Interviewer: What is the target, and where does the binder sit?

Designer: It is methylated-DNA--[protein]-cysteine S-methyltransferase, a DNA repair protein from Alicyclobacillus. Our three-helix, 94-residue minibinder lies across arginine-rich helices and their neighbouring loops. The structures and binding effects are all model predictions, so experiments might show something different.

Interviewer: The target sequence is: MNAVERRILQMPVEQVSGSTQMTPYGSFSLIACERGLMYAGWGGLEAFTEYVNQYPSGELSRSYLQQASSELDAYFRGTLSTFSVPLVYQGTPFQEAVWSGLMTIPFGETWSYRQLAVHIGNPLAVRAVGQANRANRIAVIIPCHRVIGADGGLVGYAGTATDLKASLIGHEHSVVAHR

The starting binder is: SEEDELEMAVFEAEVDSYTEEDLEDYVEDMIDFLKDMKRAHRRRVRRGELSAEQIAAEERDMQLDLAYAEYALRKLRDPETREELAELIEELLA

The two are predicted to dock like this:
Amino acid sequence: MNAVERRILQMPVEQVSGSTQMTPYGSFSLIACERGLMYAGWGGLEAFTEYVNQYPSGELSRSYLQQASSELDAYFRGTLSTFSVPLVYQGTPFQEAVWSGLMTIPFGETWSYRQLAVHIGNPLAVRAVGQANRANRIAVIIPCHRVIGADGGLVGYAGTATDLKASLIGHEHSVVAHR
Amino acid sequence: SEEDELEMAVFEAEVDSYTEEDLEDYVEDMIDFLKDMKRAHRRRVRRGELSAEQIAAEERDMQLDLAYAEYALRKLRDPETREELAELIEELLA
Repeated sequence: MNAVERRILQMPVEQVSGSTQMTPYGSFSLIACERGLMYAGWGGLEAFTEYVNQYPSGELSRSYLQQASSELDAYFRGTLSTFSVPLVYQGTPFQEAVWSGLMTIPFGETWSYRQLAVHIGNPLAVRAVGQANRANRIAVIIPCHRVIGADGGLVGYAGTATDLKASLIGHEHSVVAHR
Repeated sequence: SEEDELEMAVFEAEVDSYTEEDLEDYVEDMIDFLKDMKRAHRRRVRRGELSAEQIAAEERDMQLDLAYAEYALRKLRDPETREELAELIEELLA
């Protein structure tokens, strides 16, 4: 179990709803609570089975889950560029600053880690920004894939999943090109 | 390099404000990340996908990330937790 999974399992919630859906790039899982979407990641929900079963599924958690699922489907179909589902996450103040900064990178654009560091007001924290980017709880919706190395390198998305990062960047570029 | 030293100093100042939980979380995240990076690096080297310069650059990056993890480890107050995580880092380096 990785650190992102551990953090999700520790979040206090009243309701939990989870689902897995197929995307053009593989299976993708979502977890929502009564306050919004708290997890989005590639693969299934196997690590979260006990957590999802521990809490009741409720009207709010189901509603946020359905909203996130619909928006994600529209994103991959190329009809949505901005997510509106409420997000719930906990991290260090630095991590949360980085994640907020990521959400300001426009659809179809990429920044370097240094550009993001400058954006959040900490231009000397480039390596730490990369670390926070990798610790993202809500993949795709918090767009960690939109940050690349200064040389254009893709190392570090979801650990070492460079094919997924390239696919997401390519998807967004294709959508922008056909507008 | 001088830029790396300045960047590390900024990180050190940030970490000084971390809670014990933040420090533990950070070190655990870094151990998991370094395990993944080491595995992927070895795979790319075996497959011949990297130049000698790229190999050295990836190894330097992992050493820098390790230095960040070791700094945060030293700030942990609980000696049992610190020793447990230090052992995981040693296993990672083996």

Would Y26->F with M30->Q make the binder better?

Designer: Both original residues rest against target Q131, and Y26 also hydrogen-bonds to it. Probably, yes: the predicted gain is large, and this mutant becomes the reference, the design we mutate and compare against. F26 still touches Q131, while Q30 hydrogen-bonds to target R134. The pose shifts, linking binder E21 to target Q10 and binder D22 to target R7. The added polar pairing may help, but neither mutation can take sole credit.

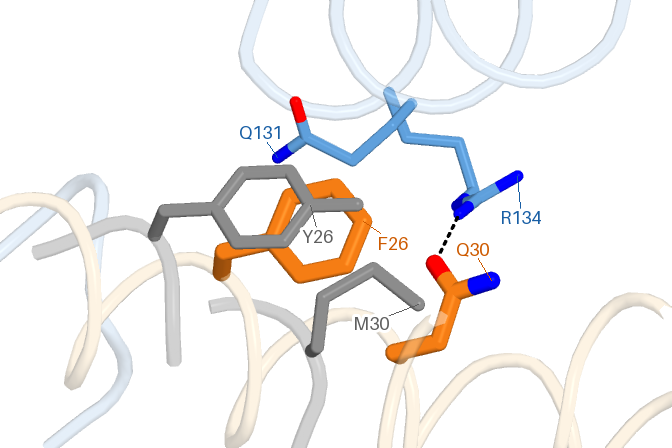
Y26->F and M30->Q near target Q131 and R134, with old side chains gray, new ones orange and target residues blue. The close-ups each come from a single predicted structure, whose polar contacts are dashed; the text counts only contacts that most of the models share.

Interviewer: Is a mutant with E3->I and E7->D predicted to bind more weakly than the reference, or more strongly?

Designer: E3 forms a salt bridge with target R114, while E7 touches target L124 and hydrogen-bonds to the backbone of V126 and R127. Much more weakly, the model predicts. D7 keeps those backbone bonds and adds one to target A128, but I3 only grazes R114 and L124. Losing the charge pair is a plausible cause, though shortening E7 could also matter.

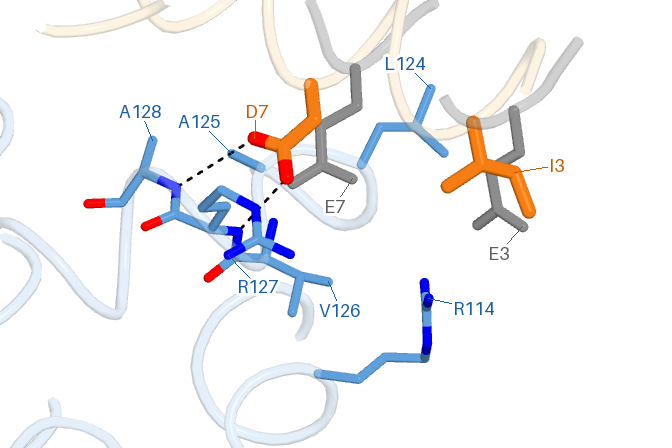
E3->I and E7->D beside target R114 and the stretch from L124 to A128.

Interviewer: Does E28->T favour or disfavour predicted binding?

Designer: E28, in the binder's second helix, pairs with target R6. The mutation is predicted to disfavour binding. T28 makes no lasting contact, presumably because a short, neutral side chain cannot replace that salt bridge.

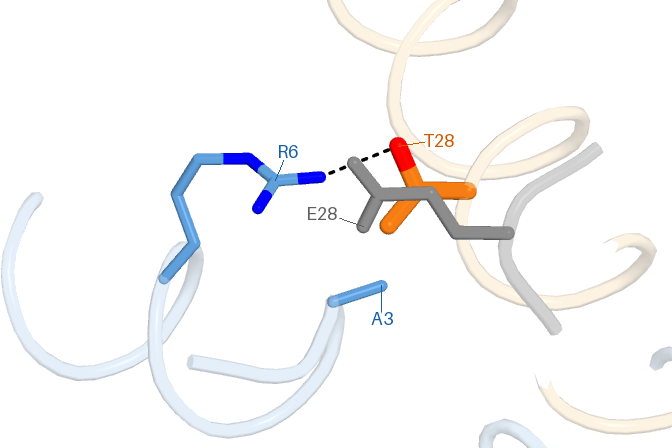
E28->T near target A3 and R6.

Interviewer: What do E21->F and Y68->Q do to the computed strength of the complex?

Designer: E21 makes a salt bridge with target R7 and a hydrogen bond with Q10, while Y68 lies against target R127. The pair greatly weakens the modelled complex. No reliable pose emerges, so I cannot describe new contacts or divide the blame.

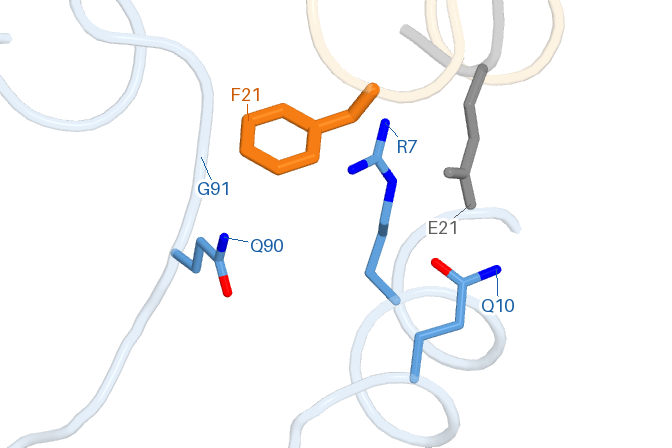
E21->F, overlaid on the reference pose, near target R7, Q10, Q90 and G91.

Interviewer: Is modelled binding enhanced by Y68->K alone?

Designer: This replaces the ring that the third helix sets against target R127. No, predicted binding is sharply diminished, and the binder's placement becomes uncertain. A flat aromatic ring suits an arginine neighbour, whereas lysine probably offers less surface and brings a repelling charge.

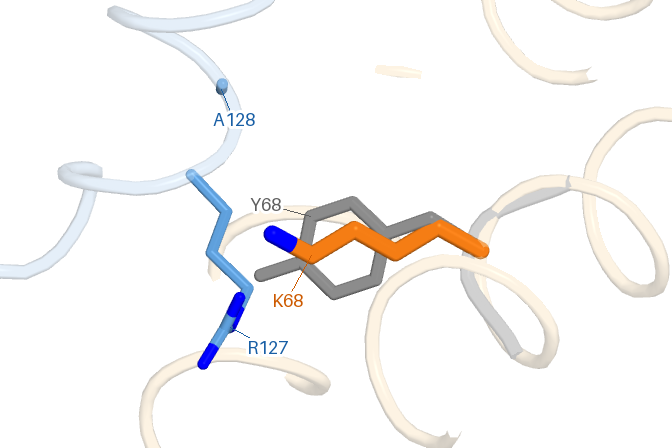
Y68->K, overlaid on the reference pose, beside target R127 and A128.

Interviewer: Is a loss of binding expected with E3->D and F26->R?

Designer: E3 pairs with target R114, and F26 leans on target Q131. Yes, computed binding declines steeply. D3 has no steady partner, and R26 hardly reaches Q131. Aspartate may be too short for the bridge, and arginine may fit poorly in the ring's place, but their effects cannot be separated.

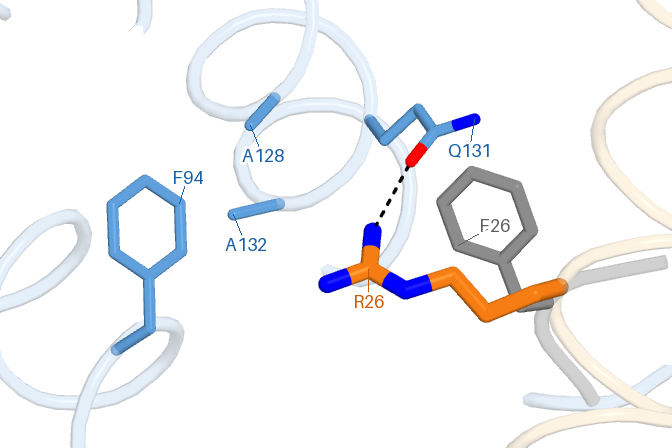
F26->R near target F94, A128, Q131 and A132.

Interviewer: Would E21->L with Q30->E improve the binder?

Designer: E21 engages target R7 and Q10, and Q30 bonds to target R134. Probably not; the prediction looks far worse, with no dependable pose. Glutamate seems a natural partner for R134, but any benefit it might bring is hidden in this combination.

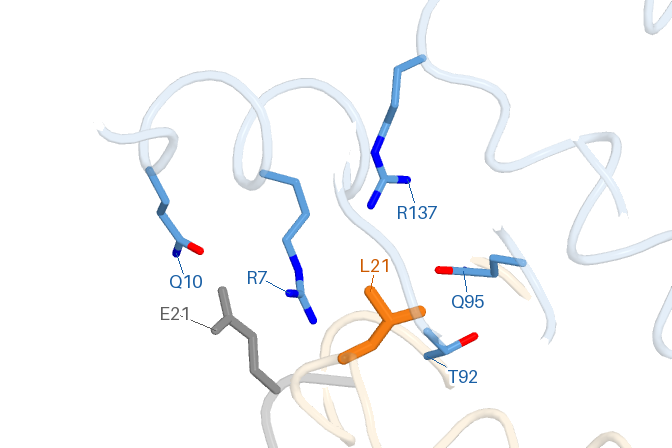
E21->L, overlaid on the reference pose, near target R7, Q10, T92, Q95 and R137.

Interviewer: Is the D65->S mutant expected to bind more weakly or more strongly?

Designer: D65, on the third helix, forms a salt bridge with target R127. Much more weakly, by prediction, and the model cannot place the binder with confidence. Serine is still small and polar, which suggests that the negative charge is what counts.

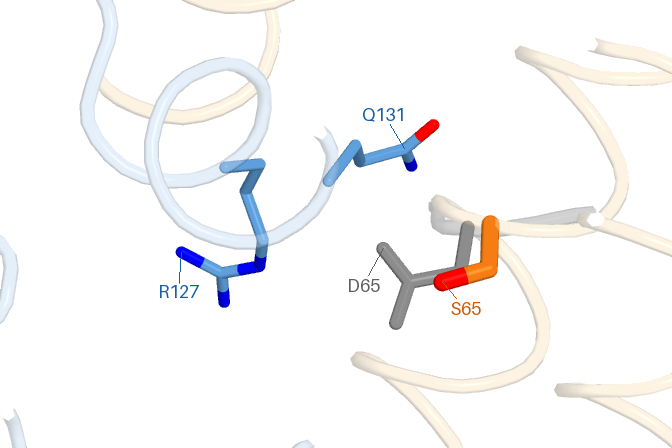
D65->S beside target R127 and Q131.

Interviewer: Is E7->P favourable or unfavourable for modelled binding?

Designer: E7 sits against target L124, V126 and R127, bonding to the backbone of the latter two. The mutation is computed to be highly unfavourable, leaving no clear pose. Proline cannot reproduce glutamate's side-chain contacts and may also distort the first helix.

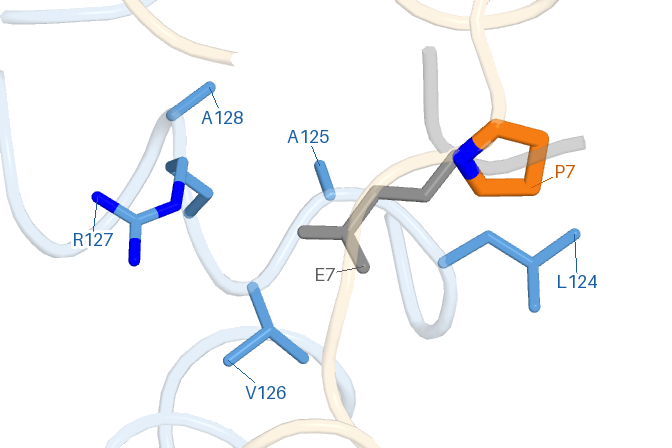
E7->P beside the target stretch from L124 to A128.

Interviewer: What does D25->H do to the complex?

Designer: D25 touches target A3 and bridges to both R6 and R7. The mutation is expected to weaken the complex greatly. H25 hydrogen-bonds to target R7 and Q10, but the pose moves and binder E21 loses its hold on those same residues. The new bonds apparently cannot make up for the original charge network.

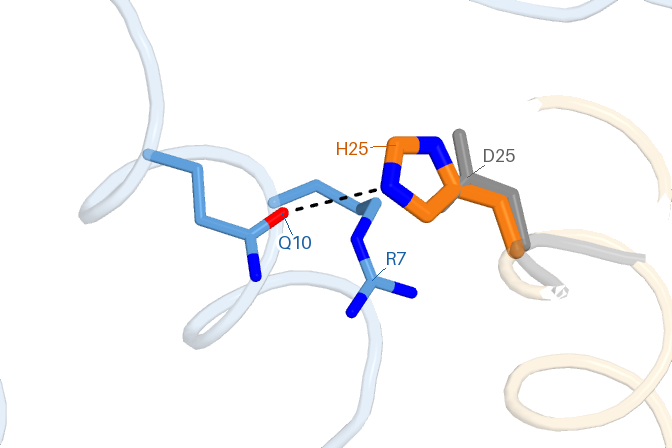
D25->H near target R7 and Q10, with the reference binder overlaid on the mutant's pose.

Interviewer: Is E21->L on its own predicted to enhance binding?

Designer: Here E21, the partner of target R7 and Q10, changes while binder Q30 stays. No, modelled binding is greatly diminished, with no trustworthy pose. So this mutation is damaging even without Q30->E, probably because leucine supplies neither a charge nor a side-chain hydrogen bond.

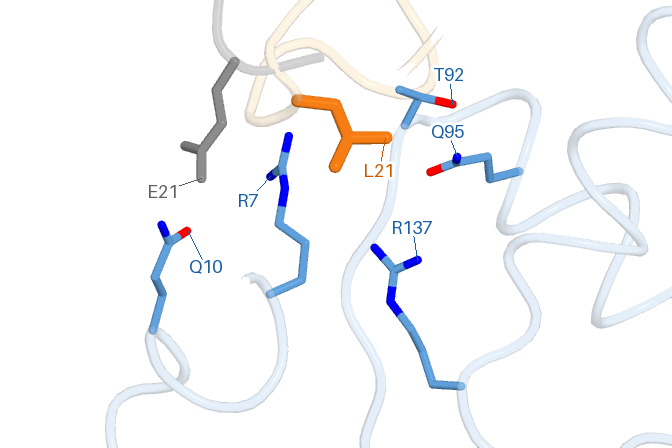
E21->L alone, overlaid on the reference pose, near target R7, Q10, T92, Q95 and R137.

Interviewer: Is computed binding lost with E21->D and L64->E?

Designer: E21 reaches target R7 and Q10, while L64 rests on target R127. Yes, predicted binding falls a long way, and the pose is unresolved. An acid at position 21 is not enough in this pair. Its shorter reach, the loss of leucine's nonpolar surface, or both could be responsible.

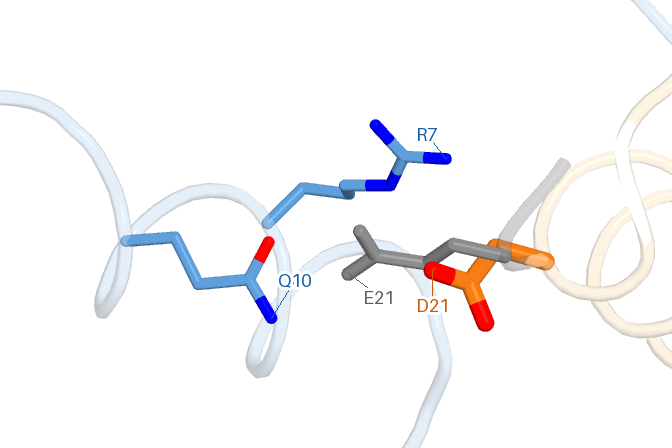
E21->D, overlaid on the reference pose, beside target R7 and Q10.

Interviewer: Would E24->R make the binder better?

Designer: E24, in the second helix, has no stable contact with the target. Probably, yes: predicted binding improves, and R24 joins F26 and Q30 in the new reference. The contacts do not explain why, since R24 lies near target R6, where like charges should repel.

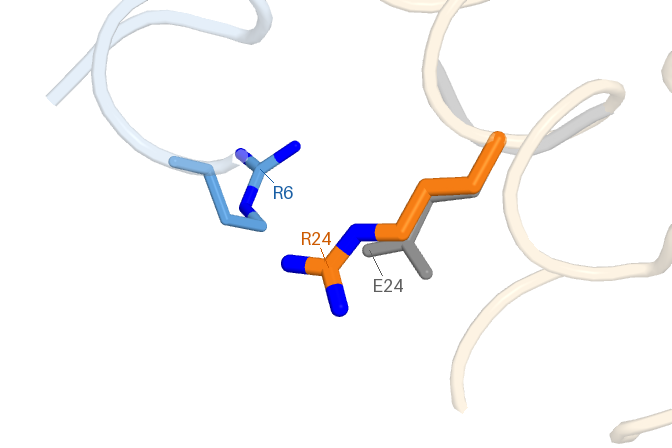
E24->R beside target R6.

Interviewer: Is the mutant with V10->A and M37->R predicted to bind more weakly or more strongly than that reference?

Designer: V10 sits against target L124, and M37 just brushes target V155. Far more weakly, the prediction suggests. A10 still touches L124, while R37 comes close to target R127. Reduced nonpolar surface or repulsion could be the cause, though R24 shows that a nearby like charge need not be harmful.

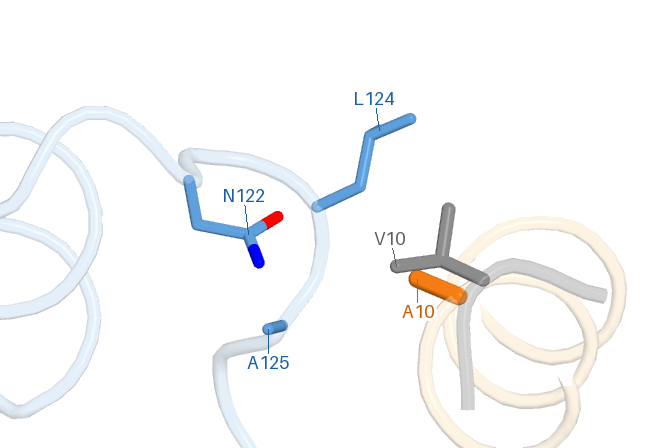
V10->A near target N122, L124 and A125.

Interviewer: Is F33->Y expected to favour or disfavour binding?

Designer: F33 lies against target R134 and G156. The mutation does neither appreciably in the prediction, so the reference keeps F33. Tyrosine touches the same residues, suggesting that the ring does the work and the hydroxyl is simply tolerated.

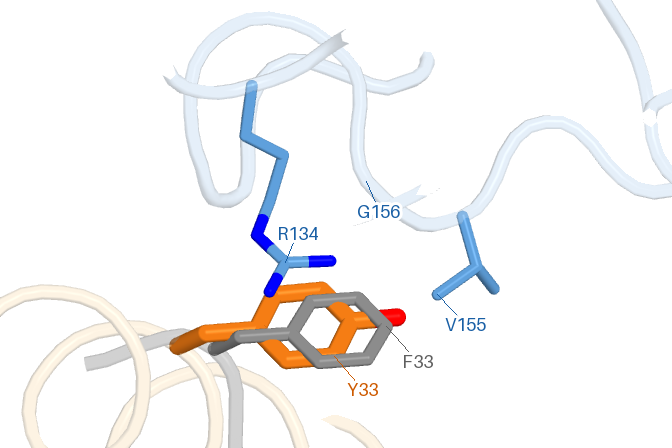
F33->Y beside target R134, V155 and G156.

Interviewer: What does I55->A do to the predicted strength of the complex?

Designer: I55, in the third helix, makes no persistent target contact. The mutation weakens the computed complex severely. A55 has no steady contact either, yet the pose shifts: binder D29 and Q30 lose their bonds to target R134, and F33 leaves target G156. Perhaps isoleucine supports the binder's own shape, making the effect indirect.

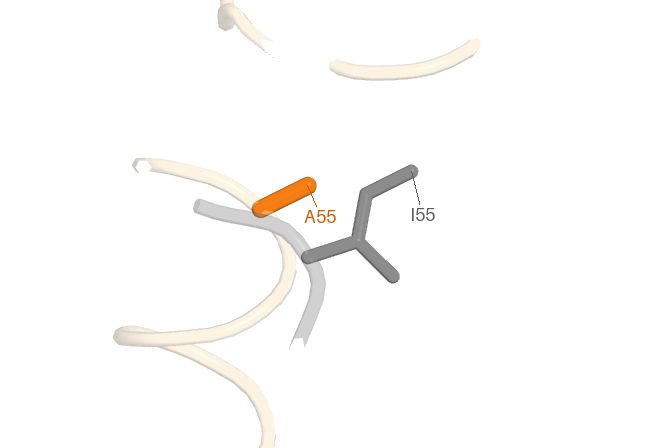
I55->A in the binder, with no target residue near enough to be drawn.

Interviewer: Is computed binding enhanced by F33->S?

Designer: This removes the ring lying on target R134 and G156. No, binding is predicted to be heavily diminished. S33 hydrogen-bonds to R134, but salt bridges disappear between binder D29 and R134 and between binder E21 and target R7. Together with the tyrosine result, this suggests that a broad ring matters more here than a hydrogen bond.

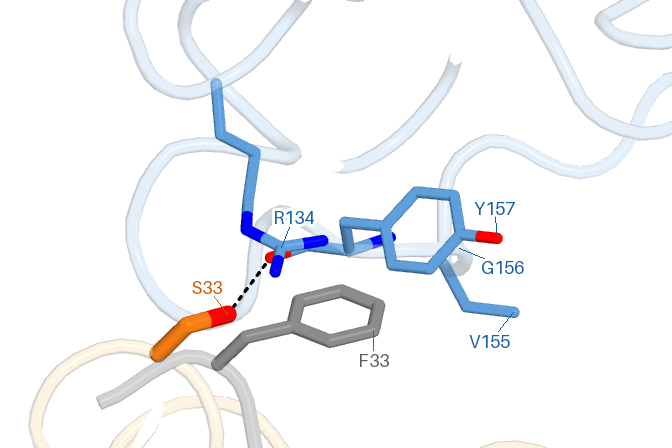
F33->S near target R134, V155, G156 and Y157.

Interviewer: Is a loss of binding expected with E14->I?

Designer: E14, in the first helix, only skims target F94. No, the model predicts a gain, and this mutant becomes the reference. I14 settles against F94, whose nonpolar ring probably suits isoleucine better than a carboxylate. Elsewhere, binder E7 trades its backbone bonds to target V126 and R127 for a salt bridge with R114. Binder V10 also reaches target A125, and binder D29 bonds to target Q131.

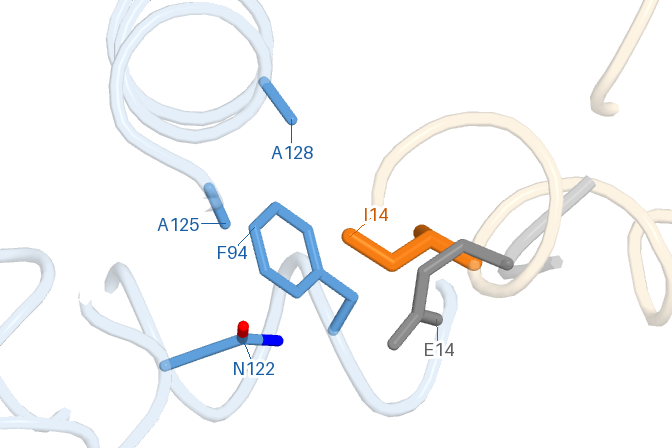
E14->I near target F94, N122, A125 and A128.

Interviewer: Which design is best overall?

Designer: The one carrying E14->I, E24->R, Y26->F and M30->Q. It is predicted to bind far better than the starting design, and its interface is modelled with confidence.

Its sequence is: SEEDELEMAVFEAIVDSYTEEDLRDFVEDQIDFLKDMKRAHRRRVRRGELSAEQIAAEERDMQLDLAYAEYALRKLRDPETREELAELIEELLA

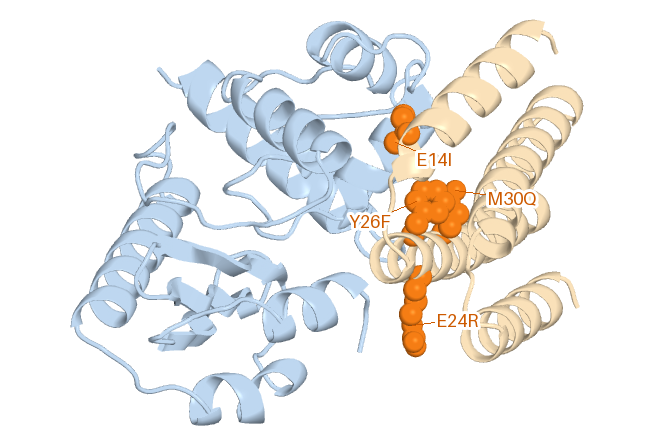
The whole final complex, with the target pale blue, the binder pale orange and the side chains that differ from the start as orange spheres.

Interviewer: So what does this target want from a binder?

Designer: The predictions favour acids placed against its arginines. Binder E21, D22, D25 and E28 serve the target's R6 and R7 patch, D61 and D65 meet target R127, D29 meets target R134, and E3 and E7 meet target R114. Single mutations give the clearest support for acids at 21, 25, 28 and 65.

The predictions also favour nonpolar surface among those charges: isoleucine at 14 against target F94, phenylalanine or tyrosine at 33 against target R134, and tyrosine at 68 against target R127. Binder F26 and Q30 are supported only as a pair, while R24 and I55 are favoured without any attractive target contact to account for it.

They argue against removing the paired acids, exchanging the rings for small or positive side chains, putting proline at 7, or assuming that a residue away from the interface is safe to trim.